Side-chain swaps in an antibody Fv against an acyl carrier protein

The binder covers a patch of helices and connecting loops on an acyl carrier protein from Micromonosporaceae, where small nonpolar side chains lie among aromatic and acidic ones. All structures here are predicted, and every effect on binding is computed from them, not measured. Residues are numbered sequentially along each chain.

Target sequence: MTADAIPPTEDIQQWLTERVAHYLDRAIADIEPDVPLAEYGVDSVYVASVFGEAEERYGVRLEPATAWDHPTVEALSKHLHSLLVLPAAPAEVPVGRAPE

Starting Fv sequence: VH: EVQLLESGGGLVQPGGSLRLSCAASGFTFSSYDMAWVRQAPGKGLEWVSLLIDSNGRAYYADSVKGRFTISRDNSKNTLFLQMNRLRVEDTAVYFCVRLGQPGASQMELWGRGTLVTVSS VL: DIQMTQSPSTLSASVGDRVTMTCRASQTISKLLAWYQQKPGKAPKLLIYQASTLQSGIPSRFSGSGSGTEFTLTISSLQPDDVATYYCQQGKFLFTFGLGTKVEIK

This is the structural model for those sequences.
């Protein structure tokens, strides 16, 4: 991403919809932007996985609990966009990787 | 053929350390998120730790945060739990757990468990 | 943070009885609930996930229902093999288990 290329909320929403559909093994069209994710069976482990992808893609830090404050693809996309337009701490390196 | 086998349990004094291992076989280990769950003798189940494979993030129960570290070595199909500053209340059978398909929270496959006893 | 309350603590019933046990969450968890069976000396076994979805290989006499804060596991006709302790587990806020319901045959 260039410094001038903050994606619009619509692009974030398309990406999130695709990831949610992929992990649920459902068609993209079956994921409605205004339906709470928990109604699709999205749980905290699922959220932790998708949020790891979002952190890598967008350079933000997300806690799994954020999904319950912004419980739809639409709401979450707006939240992600808001993080990109504000000054934010860099995403932290994930913990728990094997040192082996 | 699909199994998880824990090892490394034993008797340890309070303040001591142990490392548990969990050997996985019969499935593609690197495709699954993994967890540890413990059960004190005669008590219920308590989640201990979660490791998300895709991004390496780890989560811990408050009771063990700062003392326990979950990790994995995908080249050896092995999950680990490093337990430091052990307390008597950490005494339990520790189960290695494979979660469902990536991104799912149900605990589909359980090992037989390994007993950790913390006693003076 | 989230508490899971199971009731009853112990349940005694006859072979063939319909058995029902409950799990209550201290706040809504939608349908993000799993049920496990554990026999003495064994690891737990997954029965039901997403409140009502039967795990592959589990007998159809087991069923789950509920959403929000109240959930029920039902055994339609109790068998001797069903003597065990049953745990619920919420999956919305990482993981919390209930304390279990022990099922016995009279």
């Amino acid at each position: 991403m260039t410094a001038d290329a903050i994606p619009p909320t619509e692009d974030i929403q398309q990406w999130l919809t695709e990831r949610v559909a992929h992990y649920l093994d459902r068609a993209i069209a079956d994921i409605e932007p205004d339906v709470p994710l928990a109604e699709y069976g999205v749980d905290s482990v699922y959220v932790a996985s998708v949020f790891g992808e979002a952190e890598e893609r967008y350079g933000v830090r997300l806690e799994p609990a954020t999904a319950w404050d912004h419980p739809t693809v639409e709401a979450l996309s707006k939240h992600l966009h808001s993080l990109l337009v504000l000054p934010a701490a860099p995403a932290e390196v994930p913990v728990g990787r094997a040192p082996e | 053929e699909v199994q998880l086998l824990e090892s490394g349990g034993g008797l340890v004094q309070p303040g001591g350390s142990l490392r548990l291992s969990c050997a996985a076989s019969g499935f593609t280990f690197s495709s699954y998120d993994m967890a540890w769950v413990r059960q004190a003798p005669g008590k219920g189940l308590e989640w201990v730790s979660l490791l998300i494979d895709s991004n390496g993030r780890a989560y811990y129960a408050d009771s063990v945060k700062g003392r326990f570290t979950i990790s994995r070595d995908n080249s050896k199909n092995t999950l680990f739990l490093q337990m430091n500053r052990l307390r008597v209340e950490d005494t339990a059978v520790y189960f290695c757990v494979r979660l469902g398909q990536p991104g799912a929270s149900q605990m589909e496959l359980w090992g037989r468990g390994t007993l950790v006893t913390v006693s003076s | 943070d989230i508490q899971m309350t199971q009731s009853p603590s112990t349940l005694s019933a006859s072979v063939g009885d319909r058995v029902t046990m409950t799990c209550r969450a201290s706040q809504t968890i939608s349908k993000l609930l799993a049920w496990y069976q554990q026999k003495p000396g064994k690891a737990p076994k997954l029965l039901i996930y997403q409140a009502s979805t039967l795990q592959s290989g589990i007998p159809s006499r087991f069923s789950g229902s509920g959403s929000g804060t109240e959930f029920t596991l039902t055994i339609s006709s109790l068998q001797p093999d069903d003597v065990a302790t049953y745990y619920c587990q919420q999956g919305k806020f990482l993981f919390t288990f209930g304390l279990g319901t022990k099922v016995e045959i009279k």

At the start, heavy-chain CDR-H2 lies against target A48, G52 and P64, with R57 forming salt bridges to target E55 and E63. CDR-H3 meets target D43, V45 and Y46, while the light chain covers target G41 through V45 and W68. Each candidate is made from the baseline, the best design up to that point, and compared with it.

The first candidate carries heavy-chain A104→S, and predicted affinity increases. Alanine at this CDR-H3 position only grazes target D43 and V45, and serine also brushes Y46. A small polar group may suit the neighboring aspartate and tyrosine, but no new hydrogen bond appears to explain the gain. The swap enters the baseline.

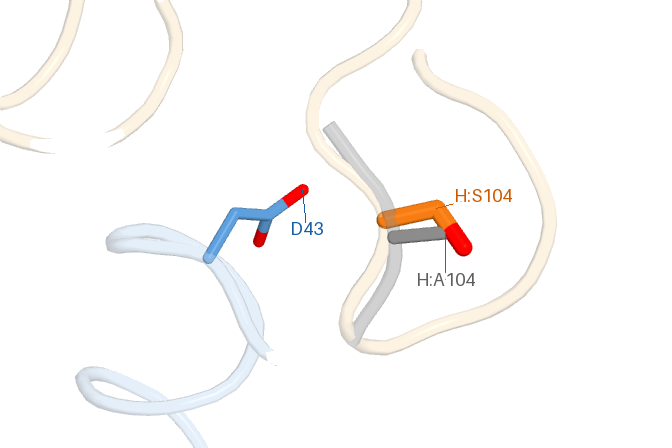
Heavy-chain A104→S beside target D43, with the old side chain gray, the new one orange and the target blue. These views use one predicted model apiece and draw its polar contacts as dashes; a bond that most other predictions lack is treated as absent in the text.

With heavy-chain I52→V, predicted affinity stays about the same. Isoleucine rests against target A48, whereas the shorter valine rests against S49. One small contact seems to substitute for the other, and the baseline retains isoleucine.

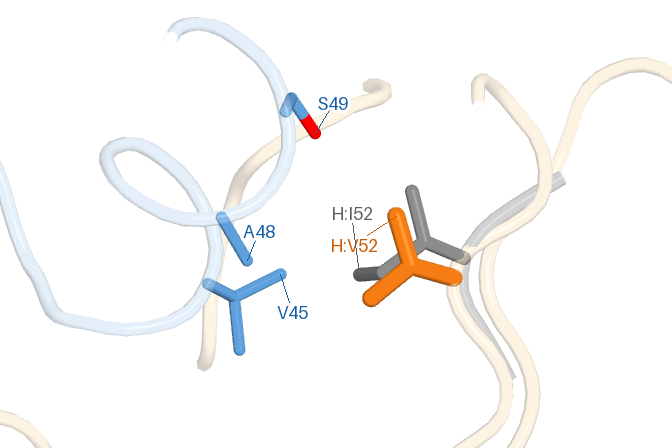
Heavy-chain I52→V with target V45, A48 and S49.

Heavy-chain G103→L/S104→A makes binding far less likely, by the model, which cannot place the Fv reliably. In the baseline, G103 forms a main-chain hydrogen bond with target Y46. Leucine may crowd that close approach or disfavor a turn that glycine allows. Since the starting design docks with A104, leucine is the likelier cause, although it is not tested alone.

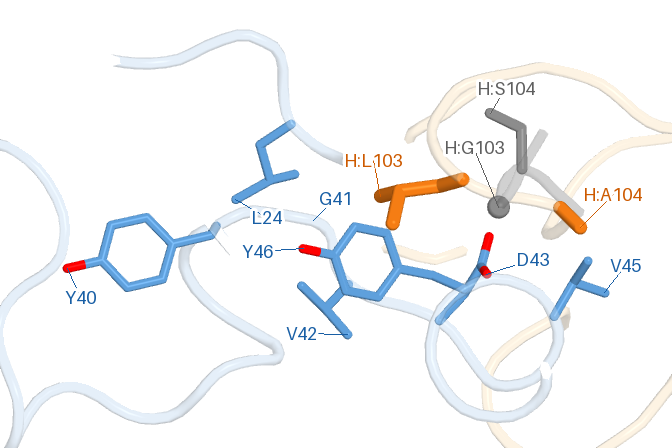
Heavy-chain G103→L/S104→A, overlaid on the baseline pose, with target L24, Y40, D43, V45 and Y46.

The single swap heavy-chain S105→P sharply decreases predicted affinity and leaves the binding mode uncertain. Serine hydrogen-bonds to target D43 through both its side chain and its backbone, and lies against D43 and V45. Proline has neither a hydroxyl nor an amide hydrogen to offer the carboxylate, and its ring may also distort the loop.

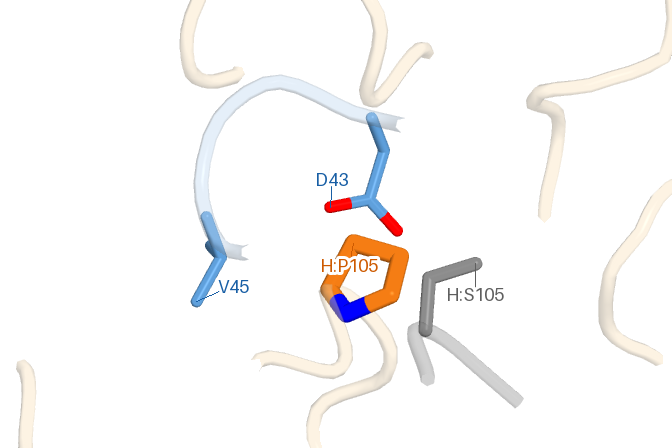
Heavy-chain S105→P with target D43 and V45.

For heavy-chain I52→D/N55→F, predicted affinity decreases greatly, and no dependable complex emerges. I52 normally contacts target A48, while N55 hydrogen-bonds to the A48 backbone and sits against G52. Aspartate would bring a charge to a nonpolar contact, and phenylalanine would replace a hydrogen-bonding amide with a bulky ring. Either could be responsible.

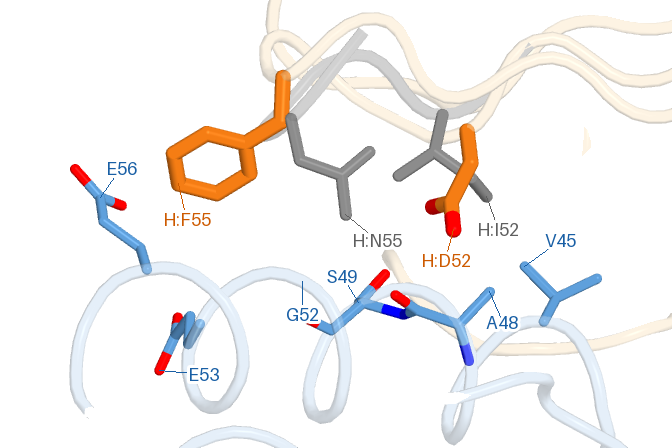
Heavy-chain I52→D/N55→F, overlaid on the baseline pose, with target A48, S49, G52 and E56.

The candidate with heavy-chain L50→I/Y59→P is much less likely to bind, by the model, and its position on the target is unresolved. In the baseline, L50 touches target V45 and the Y59 ring spans A48 and P64. Proline would remove that broad contact and could disturb the strand supporting CDR-H2, though isoleucine's different branching may also contribute.

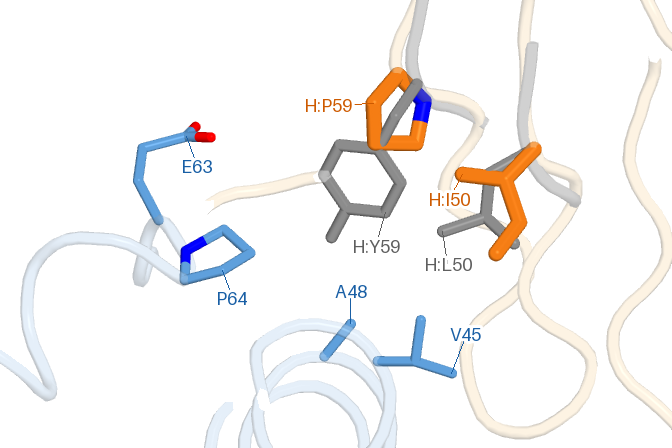
Heavy-chain L50→I/Y59→P, overlaid on the baseline pose, with target V45, A48 and P64.

Combining heavy-chain N55→L with light-chain K92→Y decreases predicted affinity. Leucine gives up the hydrogen bond to target A48 and the contact with G52, and merely skims E56. Tyrosine lies against target A38 and W68 but lacks the hydrogen bond that the K92 backbone makes to W68. Light-chain I2 and Q27 gain contact with W68, while light-chain Q50 loses its hold on target G41. The added packing apparently does not repay the lost hydrogen bonds.

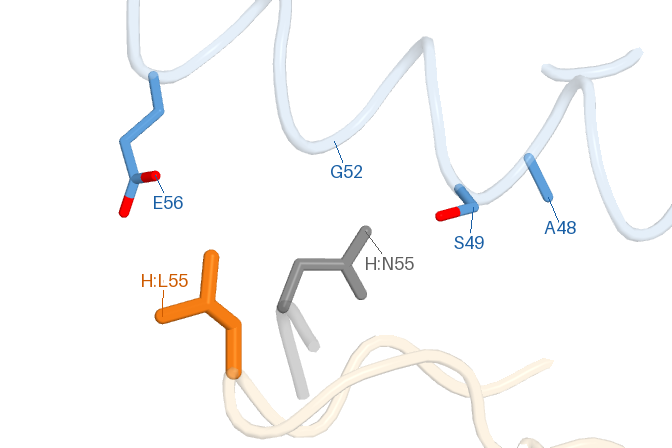
Heavy-chain N55→L with target A48, G52 and E56.

Light-chain K31→M leaves predicted affinity essentially unchanged. Lysine makes only glancing contact with target A38, E39 and G41, and methionine with A38 and G41, so the charge seems to add little here. Elsewhere, heavy-chain R57 loses its hydrogen bond to the target L62 backbone and light-chain Q50 stops packing against G41, without evident cost. The swap is not retained.

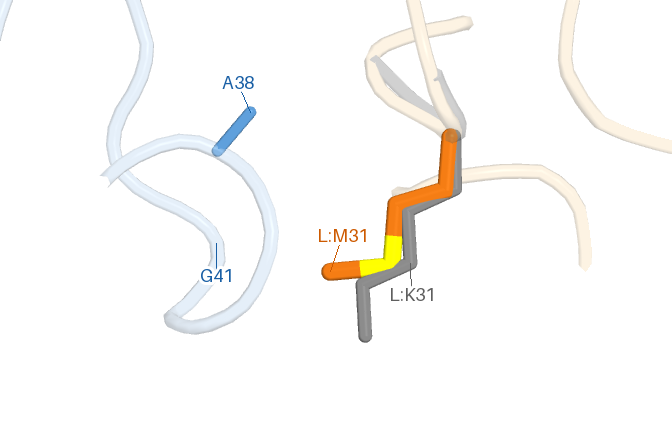
Light-chain K31→M with target A38 and G41, the baseline binder overlaid on the new pose.

With light-chain K92→Y/F93→D, the Fv is less likely to bind, by the model. Both original residues lean on target W68. Tyrosine keeps that contact but again lacks the backbone hydrogen bond, while aspartate hardly reaches S44 or W68. Light-chain Q50 also lets go of target G41. A carboxylate is plausibly a poor replacement for a phenyl ring against tryptophan, but the two swaps cannot be weighed separately.

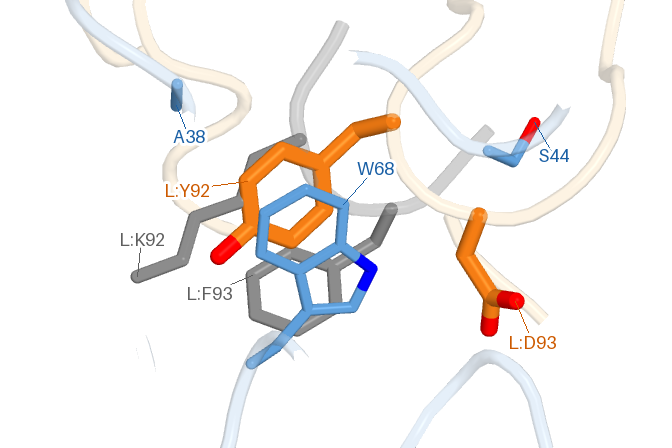
Light-chain K92→Y/F93→D with target A38, S44 and W68.

Heavy-chain S104→M decreases predicted affinity. The longer side chain still only grazes target D43 and V45, and no longer brushes Y46. The heavy-chain R57 bond to target L62 and the light-chain Q50 packing on G41 disappear, but both are also lost with light-chain K31→M, so the contacts explain little. The position may simply prefer a short polar residue.

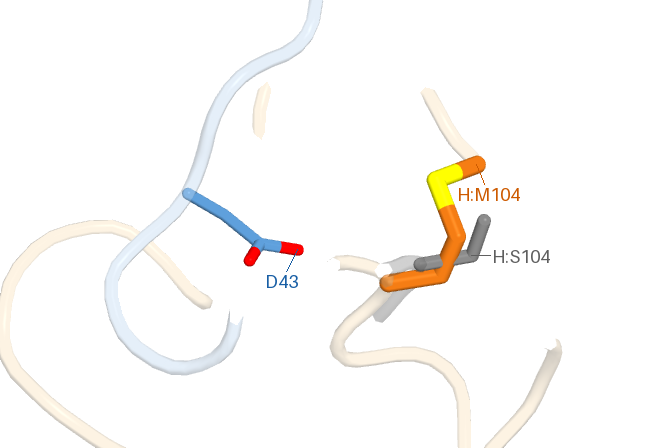
Heavy-chain S104→M beside target D43.

For heavy-chain S104→K/light-chain L94→G, predicted affinity likewise decreases. Lysine comes near target D43 and Y46 without forming a salt bridge, and glycine preserves the backbone hydrogen bond from light-chain position 94 to target S44. The Fv shifts on the target: light-chain L32 gains contact with A38, but heavy-chain Y59 leaves P64, and hydrogen bonds to L62 and G41 are lost. Either a long side chain in CDR-H3 or a more flexible CDR-L3 could cause this.

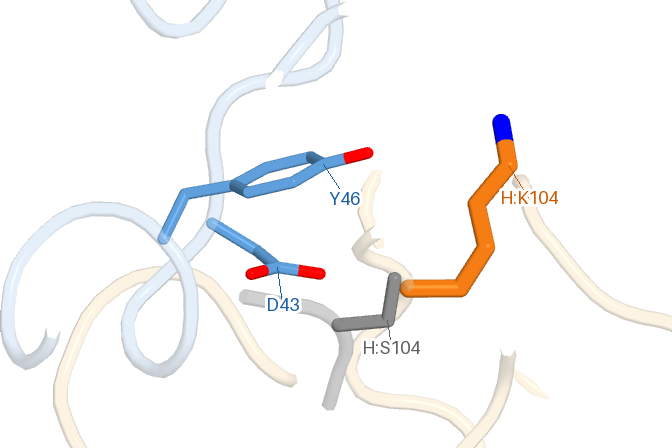
Heavy-chain S104→K with target D43 and Y46.

Heavy-chain S54→F/S104→D has little net effect on predicted affinity. S54 sits at the fringe of target Y23 and S49, whereas phenylalanine settles against G52, E53 and E56. Meanwhile, heavy-chain N55 loses its contacts with target A48 and G52, and light-chain Q50 its hydrogen bond to G41. The aspartate just brushes target Y46. Gains and losses may cancel, and the baseline stands.

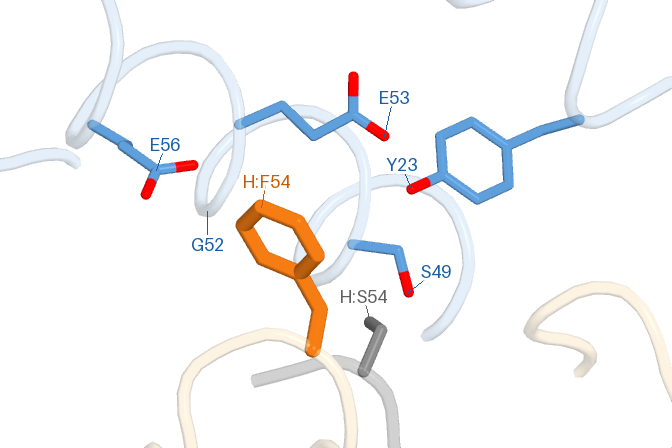
Heavy-chain S54→F with target Y23, S49, G52, E53 and E56.

With heavy-chain P102→R/light-chain G91→R, predicted affinity increases greatly. P102 scarcely reaches target Y23, but arginine there lies along H22 and D25, hydrogen-bonds to the H22 backbone and forms a salt bridge with D25. Light-chain R91 keeps the backbone hydrogen bonds that glycine makes to target S44, and adds packing and a salt bridge with D43.

Nearby, the heavy-chain G103 backbone gains hydrogen bonds to target Y23 and Y46, and the S104 backbone gains one to Y46. Heavy-chain S105 retains only its side-chain hydrogen bond to D43, and light-chain Q50 loses its bond to G41. Pairing each arginine with an aspartate probably drives the gain, although neither swap is isolated. Both join the baseline.

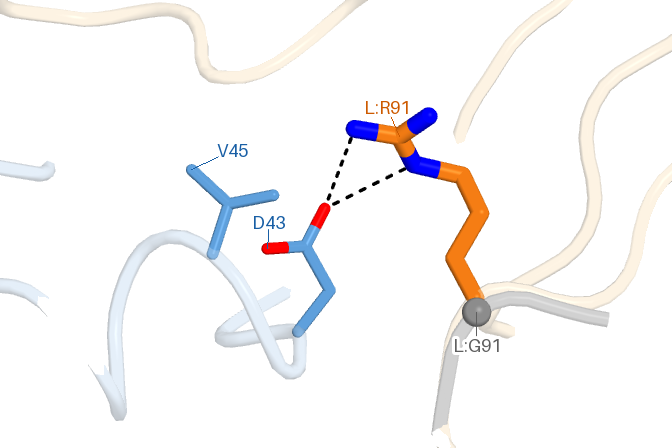
Light-chain G91→R with target D43 and V45.

Against this new baseline, heavy-chain L99→I/Q106→E leaves predicted affinity about level. Isoleucine covers target V45 as leucine does. Glutamine is only marginally in contact with target D43, and glutamate puts a like charge close to it. Light-chain R91 and Q50 also lose their packing on target D43 and G41, respectively. The salt bridge from R91 may temper the repulsion, but neither swap is kept.

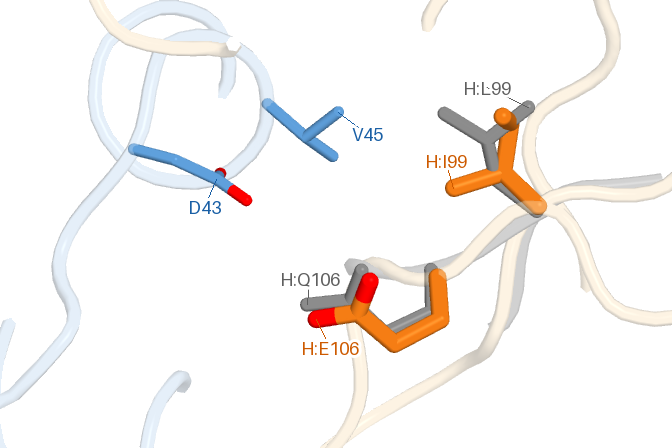
Heavy-chain L99→I/Q106→E with target D43 and V45.

Heavy-chain I52→V, now made alongside the two arginines, produces no clear change in predicted affinity. This time valine contacts target A48 just as isoleucine does, and the heavy-chain S105 backbone gains a hydrogen bond to target Y46. Either branched nonpolar side chain appears adequate, and isoleucine stays.

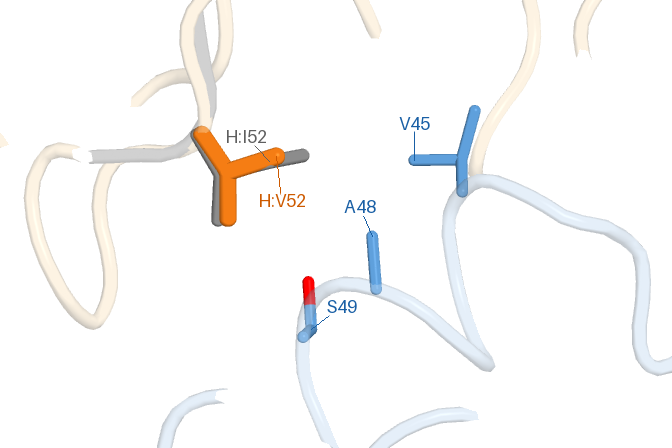
Heavy-chain I52→V in the arginine-bearing baseline, with target V45, A48 and S49.

The candidate with light-chain L32→T/Q50→S is less likely to bind, by the model. Leucine spreads across target A38, G41, V42, D43 and W68, whereas threonine reaches only A38 and D43. Serine largely gives up glutamine's contact with G41. Light-chain S30 gains contact with target A38, but light-chain K31 loses a hydrogen bond to the E39 backbone. The two shorter side chains probably leave this surface poorly filled.

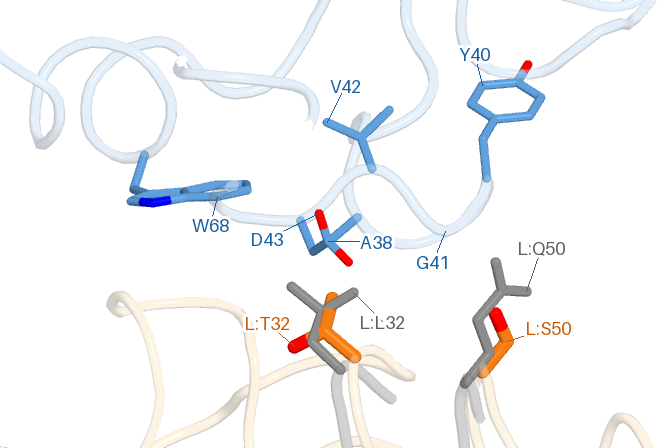
Light-chain L32→T/Q50→S with target A38, G41, V42, D43 and W68.

The best design overall carries heavy-chain P102→R/A104→S and light-chain G91→R. Its interface is modelled with confidence, and its predicted affinity is far above that of the starting Fv.

Final Fv sequence: VH: EVQLLESGGGLVQPGGSLRLSCAASGFTFSSYDMAWVRQAPGKGLEWVSLLIDSNGRAYYADSVKGRFTISRDNSKNTLFLQMNRLRVEDTAVYFCVRLGQRGSSQMELWGRGTLVTVSS VL: DIQMTQSPSTLSASVGDRVTMTCRASQTISKLLAWYQQKPGKAPKLLIYQASTLQSGIPSRFSGSGSGTEFTLTISSLQPDDVATYYCQQRKFLFTFGLGTKVEIK

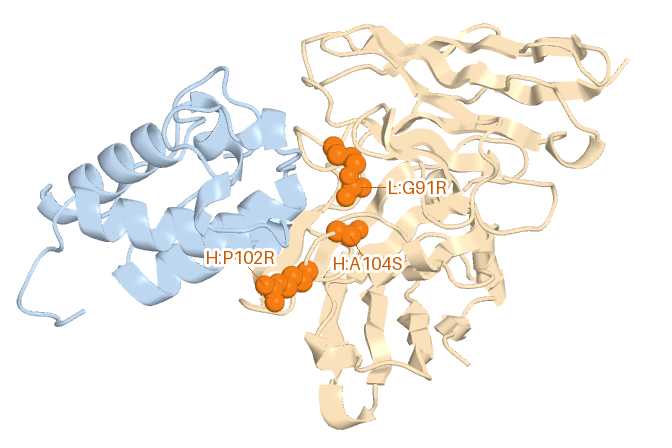
The final complex, with the target pale blue, the binder pale orange and the side chains that differ from the start as orange spheres.

The predictions favor a binder that meets target D25 and D43 with arginines, at heavy-chain 102 and light-chain 91, and retains heavy-chain R57 opposite target E55. Beside these, they favor small CDR-H3 residues that let the backbone approach target Y23 and Y46: glycine at heavy-chain 103 and serine at 104 and 105, the last bonding to target D43.

The favored nonpolar contacts are leucine or isoleucine at heavy-chain 99 against target V45, isoleucine or valine at heavy-chain 52 near A48, and heavy-chain Y59 over A48 and P64. Light-chain L32 and F93 cover target W68, while the CDR-L3 backbone hydrogen-bonds to S44 and W68.

The predictions argue against proline at heavy-chain 105 and long side chains at 104. On evidence from paired swaps only, they also discourage bulk at heavy-chain 103, proline at heavy-chain 59, nonpolar replacements for heavy-chain N55, aspartate at heavy-chain 52 or light-chain 93, tyrosine at light-chain 92, and shorter side chains at light-chain 32 and 50.